The target is an immunity protein Imm33 domain-containing protein from Paracidovorax, or possibly one domain of it.

Target sequence: MHPDRKVICEKYGSKYHEFLEELNVGVNIESLEMTPVYGVRINPASGTSGWYIWGGSYSEDEDFFKPIHGFHLVRKYPGLSKYLALAPGFKFIVDGDGYEDVWFDSSSLKRAGQSGAG

Starting nanobody (VHH), numbered sequentially along the chain: QVQLVESGGGLVQAGGSLRLACIASGRTKYVLAMAWFRQAPGKEREFVAAIQWRDGSTYYGESVKGRFTISRDNAKNTVYLQMNRLKPEDTAVYFCAASYIPFSPRSGNFGIDFWGQGTQVTVSS

Predicted structure:
Amino acid sequence: MHPDRKVICEKYGSKYHEFLEELNVGVNIESLEMTPVYGVRINPASGTSGWYIWGGSYSEDEDFFKPIHGFHLVRKYPGLSKYLALAPGFKFIVDGDGYEDVWFDSSSLKRAGQSGAG
Amino acid sequence: QVQLVESGGGLVQAGGSLRLACIASGRTKYVLAMAWFRQAPGKEREFVAAIQWRDGSTYYGESVKGRFTISRDNAKNTVYLQMNRLKPEDTAVYFCAASYIPFSPRSGNFGIDFWGQGTQVTVSS
């Protein structure tokens, strides 16, 4: 049970989109030690959750994001779990000092029709 | 969220100049890039100029390079677009944009995070 996921979805006006922890997340795992942490959920492809998540500086390198299963992310970074049921199109940015922003960006949905990475 | 308010649009004769301003407010702590886009009637939105907040690097669309200059005022979370030698084809609504990720010419993967409502620029002959 993930009651904090429901709380975040209600707080920011998102439908609850179940996050299946066996699905892939696109992540740069080393960067998650840095702040801020930024996440975006695009429309998922087969086997993916739609999530791309990183910390610190974003990179355009083709291999910046690596697929990992969602349960590895949640185990290592439990503070991120509460955002993961936000619906496709939602983004978040957080830091370790209570800074939090969550918003919807419809342009993310147009791109998801072409993406298979995350 | 980030609110973006544009100003400085208007009517100007060809060959003239205008200076647009965009003030960012709200959740601006981690904004890393600000940009200008424009949209003429019946056309798709076109990139005009961008500035990276951290190091001040600038980028320009080919149709405006050499005529337009983007700059910033660090103290006010404000960017400017100086538009010189204006042509009738510069007529458009100009939109301010902001992002939590650095600008890249190929960064369309995650898009722009926030948009202003736009300001009209009309260049008459």
């Amino acid at each position: 049970m993930h009651p904090d996921r429901k709380v975040i979805c209600e707080k920011y006006g998102s439908k609850y989109h179940e996050f299946l922890e066996e699905l892939n997340v696109g992540v740069n795992i080393e960067s998650l030690e840095m702040t801020p942490v930024y996440g975006v959920r695009i429309n998922p492809a087969s086997g993916t959750s739609g999530w791309y998540i990183w910390g610190g500086s974003y990179s355009e390198d083709e291999d910046f994001f690596k697929p990992i299963h969602g349960f590895h992310l949640v185990r290592k970074y439990p503070g991120l779990s509460k955002y993961l049921a936000l619906a496709p199109g939602f983004k978040f940015i957080v830091d370790g000092d209570g800074y939090e922003d969550v918003w919807f960006d419809s342009s993310s949905l147009k791109r998801a029709g072409q993406s298979g990475a995350g | 969220q980030v609110q973006l308010v544009e100003s400085g649009g208007g009517l100007v004769q060809a060959g003239g100049s205008l200076r647009l301003a965009c003030i960012a407010s709200g959740r601006t702590k981690y904004v890393l890039a600000m940009a200008w886009f424009r949209q003429a009637p019946g056309k798709e939105r076109e990139f005009v100029a961008a500035i990276q907040w951290r190091d001040g690097s600038t980028y320009y669309g080919e149709s405006v390079k050499g005529r337009f200059t983007i700059s910033r005022d660090n103290a006010k979370n404000t960017v400017y677009l100086q538009m010189n030698r204006l042509k009738p084809e510069d007529t458009a609504v100009y939109f301010c944009a902001a992002s939590y990720i650095p600008f890249s010419p190929r960064s369309g993967n995650f898009g722009i995070d926030f948009w202003g409502q736009g300001t009209q620029v009309t260049v008459s002959s």

All structures and binding effects here are computed estimates that only experiments could confirm.

## Candidate 1: Y100N

Does Y100N enhance predicted affinity over the starting design? No, it diminishes it. The binder's Tyr100, in CDR3, rests against the target's Tyr38, Ile93 and Trp103 and hydrogen bonds to its Asp101. With asparagine, the complex cannot be modelled with confidence. A small amide probably covers these hydrophobic side chains less well than a ring.

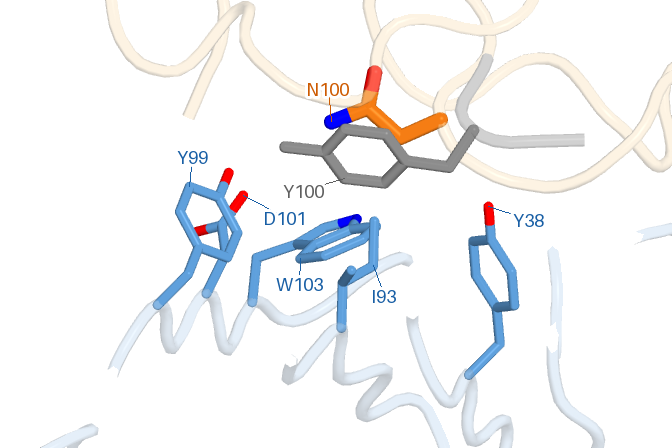
Y100N beside the target's Tyr38, Ile93 and Trp103, with the old side chain gray, the new one orange and target residues blue. These views use one predicted model apiece and draw its polar contacts as dashes; the description keeps to bonds found in a majority of the models.

## Candidate 2: Y100W

How does predicted affinity change with Y100W? It falls sharply. Again no reliable binding pose emerges. Tryptophan is aromatic, but its fused rings may be too broad for the space among the target's Tyr38, Ile93 and Trp103. Size and shape seem to matter at this position.

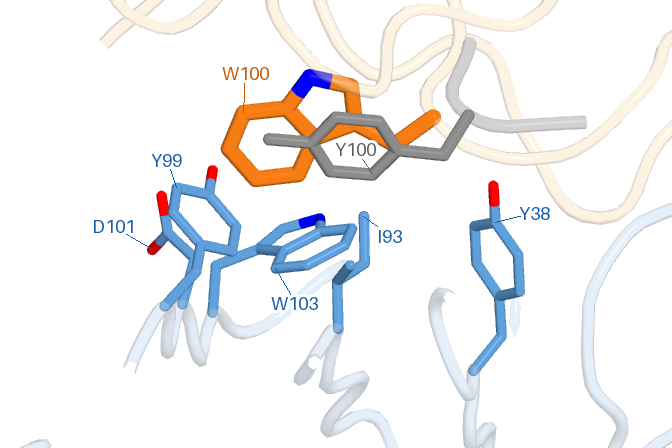
Y100W with the target's Tyr38, Ile93, Asp101 and Trp103.

## Candidate 3: I101N

In brief, what is the predicted binding consequence of I101N? Essentially none. The binder's Ile101, in CDR3, touches the target's Tyr38, Trp54 and Tyr58. Asparagine keeps only Tyr58, but adds a hydrogen bond to that residue's backbone, which may offset the lost hydrophobic contact. The starting design remains the best so far.

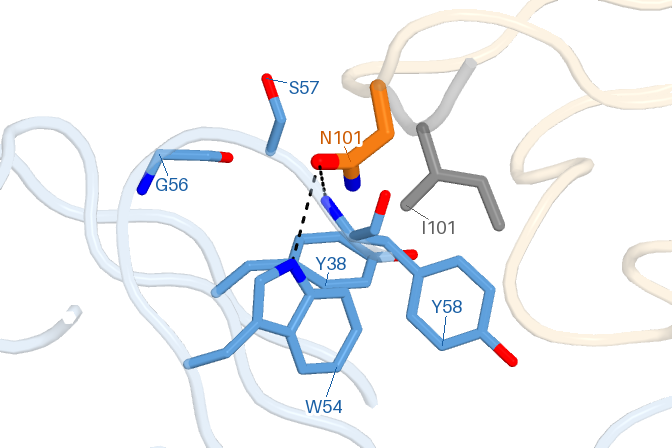
I101N near the target's Tyr38, Trp54 and Tyr58.

## Candidate 4: Y100H+N109P

Is Y100H+N109P predicted to bind more tightly than the best design so far? Yes, it is. The binder's His100 gives up the hydrogen bond to the target's Asp101, but keeps a ring against Tyr38, Ile93 and Trp103, and its backbone now bonds to Tyr38. Further along CDR3, Asn109 had a backbone hydrogen bond to the target's Arg111, whereas Pro109 lies against that arginine.

Elsewhere, the binder's Ile101 leaves the target's Tyr38 and Trp54, and its Asp113 stops bonding to Tyr38. The compact histidine may fit better, or proline may stiffen the loop in a useful shape, but their contributions cannot be separated. Both mutations are carried forward.

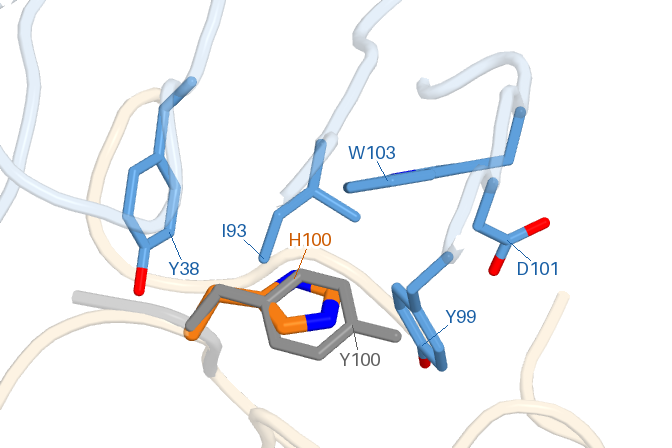
Y100H, one of the two mutations, with the target's Tyr38, Ile93 and Trp103.

## Candidate 5: Y30G+D113Q

What happens to predicted affinity with Y30G+D113Q? It drops steeply. The binder's Tyr30, in CDR1, covers the target's Pro36, Ile93, Asp95 and Tyr99 and hydrogen bonds to Asp95. Its Asp113, in CDR3, forms a salt bridge with the target's Lys91 and contacts Trp103, though it also lies near the like-charged Asp105. Glycine removes the ring, glutamine removes the charge, and the variant has no dependable pose. Either loss could be responsible.

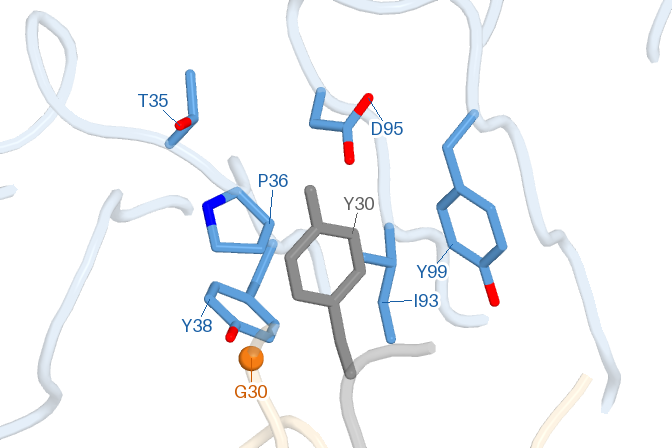
Y30G with the target's Pro36, Ile93, Asp95 and Tyr99.

## Candidate 6: P109E+F114Y

How can the predicted effect of P109E+F114Y be summed up? A large decline. The binder's Pro109 leans on the target's Arg111, but glutamate finds no lasting partner, despite the chance of a salt bridge. At the end of CDR3, Tyr114 keeps phenylalanine's contact with the target's Trp103 and adds a hydrogen bond to Asp101. That makes position 109 the likelier cause, although the pair does not prove it.

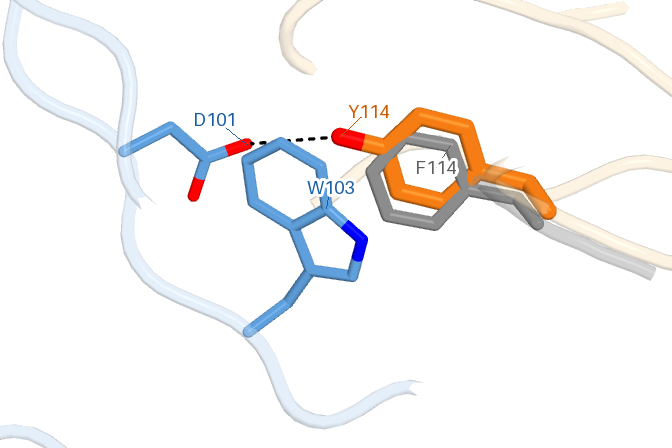
F114Y beside the target's Asp101 and Trp103.

## Candidate 7: P102R

Does P102R show enhanced predicted affinity over the best design so far? Yes, enhanced. Neither proline nor arginine at this CDR3 position touches the target consistently, so direct contacts do not explain the gain. The binder's Ser107 does acquire a backbone hydrogen bond to the target's Glu60. Releasing the proline may let the loop settle differently, or the positive charge may suit nearby acidic surface. P102R joins Y100H+N109P in the best design so far.

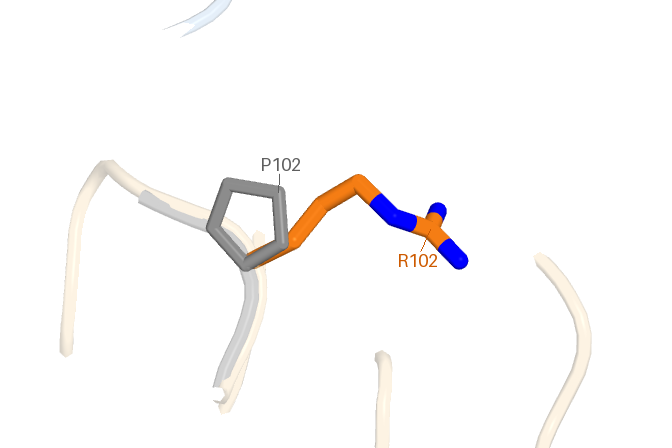
P102R, with no target residue close enough to be drawn.

## Candidate 8: F114L

Which way does predicted affinity move with F114L? It falls. Leucine still touches the target's Trp103, as the binder's Phe114 does, but other CDR3 contacts change. The binder's His100 no longer packs against the target's Tyr38, Pro109 leaves Arg111, and Ile112 loses a backbone hydrogen bond to Lys91. Extra contact between the binder's Asp113 and that lysine does not compensate. A flat ring may both match the tryptophan better and help hold the loop in place.

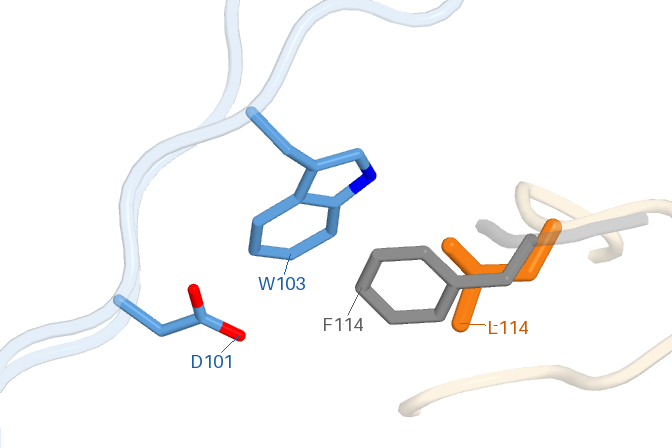
F114L with the target's Asp101 and Trp103.

## Candidate 9: D113S

What is the expected binding consequence of D113S? A steep decline. Serine still touches the target's Trp103, but loses aspartate's backbone hydrogen bond to it and the salt bridge with Lys91. Backbone bonds from the binder's Arg27 to the target's Tyr99, and from Ile112 to Lys91, also disappear. As a lone mutation, this shows that Asp113 matters in the model, probably because its charge anchors CDR3 to the lysine.

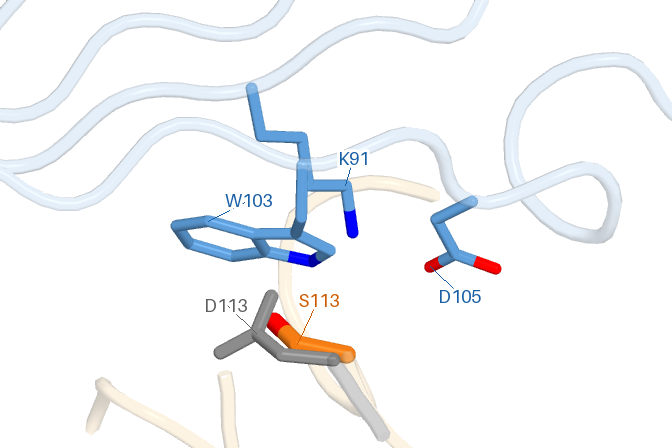
D113S near the target's Lys91, Trp103 and Asp105.

## Candidate 10: F110Y

Does F110Y improve predicted affinity over the best design so far? No, it greatly diminishes it. The binder's Phe110, in CDR3, occupies a hydrophobic pocket formed by the target's Val40, Tyr52, Trp54, Tyr58 and Phe65. Tyrosine leaves that pocket and lies against the target's Arg111, while the binder's Pro109 loses its contacts with Lys91 and Arg111. The pocket apparently has no room, or no bonding partner, for an added hydroxyl.

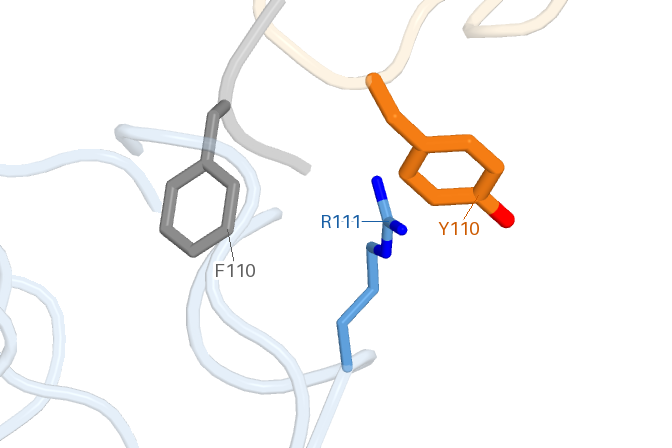
F110Y with the target's Arg111, the old binder laid onto the new pose.

## Candidate 11: I101F+F110L

What change in predicted affinity follows from I101F+F110L? It falls a long way. The binder's Ile101, now touching only the target's Tyr58, becomes bulkier, while the pocket-filling Phe110 becomes smaller and loses its ring. No trustworthy pose results. Leucine may underfill the aromatic pocket, but Phe101 could also crowd the loop, so neither can be blamed alone.

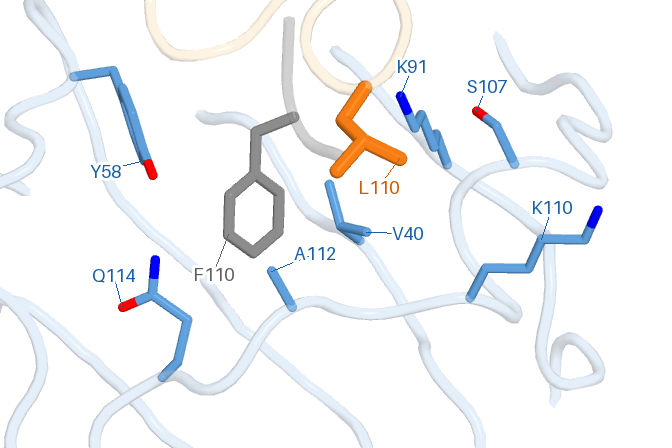
F110L near the target's Val40, Tyr58 and Lys91, the variant laid onto the earlier design's pose.

## Candidate 12: Y30F

What does Y30F mean for predicted binding? Decline. Phenylalanine keeps the packing of the binder's Tyr30 against the target's Pro36, Ile93, Asp95 and Tyr99, but cannot hydrogen bond to Asp95. That bond is the likely source of the difference. A hydroxyl thus appears useful here, where an acid can accept it, and costly at the binder's position 110.

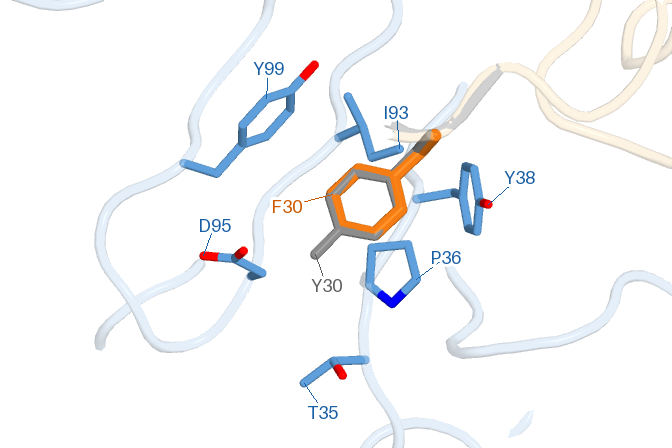
Y30F with the target's Pro36, Ile93, Asp95 and Tyr99.

## Candidate 13: Y30G+D113Y

Is predicted affinity higher with Y30G+D113Y than in the best design so far? No, it is lower. Neither new residue holds on to the target, so the binder loses both the Tyr30 contacts and the Asp113 salt bridge, and the pose shifts. Its framework residue Gln1 moves from the target's Asp101 and Trp103 to Tyr99. Its Arg27, in CDR1, trades a backbone bond to Tyr99 for salt bridges with the target's Asp95 and Asp97. These new contacts seem only a partial replacement for the original anchors.

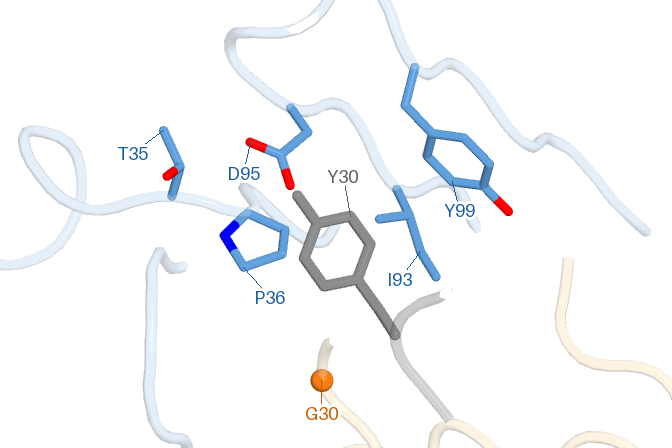
Y30G near the target's Pro36, Ile93, Asp95 and Tyr99.

## Candidate 14: P109D

How does predicted affinity respond to P109D? It falls sharply. The binder's Pro109 sits against the target's Arg111 and makes a backbone hydrogen bond to Lys91, whereas aspartate makes no stable contact. The binder's Phe110 also slips from the target's Val40 toward Arg111, and its Ser107 loses the backbone bond to Glu60. As with glutamate earlier, nearby positive charges do not secure an acid here. Position 109 may instead serve to set up the loop around Phe110.

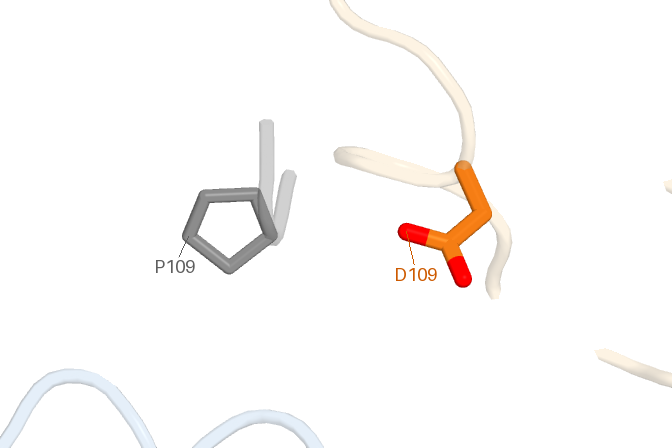
P109D, with the old binder laid onto the new pose and no target residue close enough to be drawn.

## Candidate 15: H100R+S104Y

Briefly, what is the predicted consequence of H100R+S104Y? A large decline. The binder's Arg100 keeps the target's Ile93 and Trp103 and gains a salt bridge with Asp101, but loses histidine's contacts with Tyr38. Also in CDR3, Ser104 hydrogen bonds to the target's Glu60, while tyrosine only grazes Glu60 and Tyr58. The pose shifts, and the binder's Gln1 loses its hold on the target's Asp101 and Trp103. Either larger side chain might displace the binder, and neither is kept.

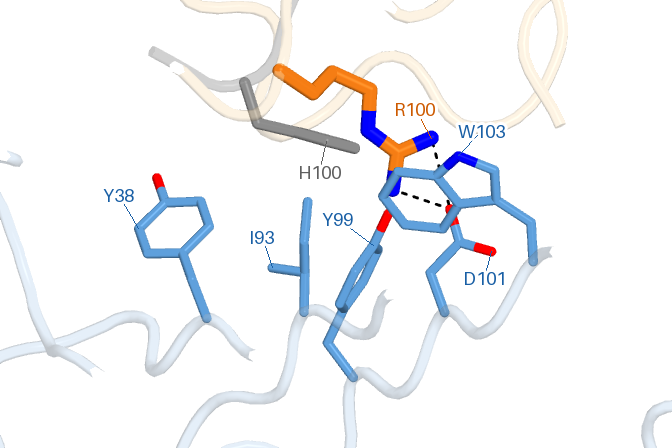
H100R with the target's Tyr38, Ile93, Asp101 and Trp103.

## What the predictions favor

The best design overall is candidate 7, carrying Y100H+P102R+N109P. It is predicted to bind far better than the starting design, with moderate confidence in the modelled interface.

Final sequence: QVQLVESGGGLVQAGGSLRLACIASGRTKYVLAMAWFRQAPGKEREFVAAIQWRDGSTYYGESVKGRFTISRDNAKNTVYLQMNRLKPEDTAVYFCAASHIRFSPRSGPFGIDFWGQGTQVTVSS

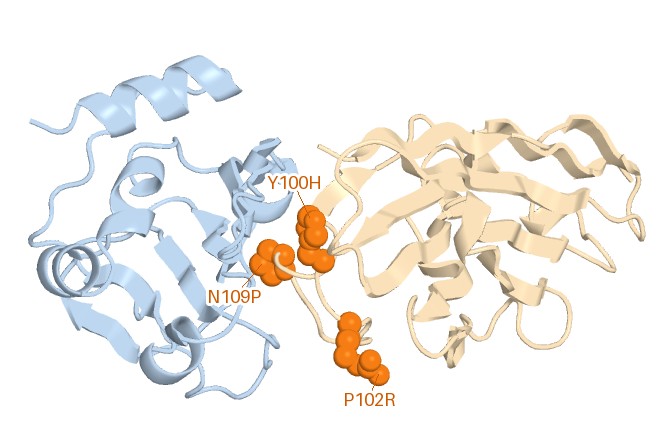
The whole final complex, with the target pale blue, the binder pale orange and the side chains that differ from the start as orange spheres.

The predictions favor a binder with phenylalanine at 110 for the target's hydrophobic pocket, aspartate at 113 for its Lys91, and tyrosine at 30 to cover its Pro36 and Ile93 and bond to Asp95. Position 100 seems to suit a single aromatic ring, histidine or tyrosine, and 114 an aromatic ring against the target's Trp103. Proline at 109, gained together with His100, and arginine at 102 may help by shaping CDR3. The binder's Ser104, Arg106 and Ser107 meet the target's Glu60, and its Lys29 pairs with Asp95, though none of these is tested alone. Position 101 tolerates asparagine.

The predictions argue against a hydroxyl at the binder's position 110, an acid at 109, asparagine or tryptophan at 100, leucine at 114, and removing the charge at 113 or the hydroxyl at 30. In these models, new salt bridges do not make up for losing the contacts that hold the pose.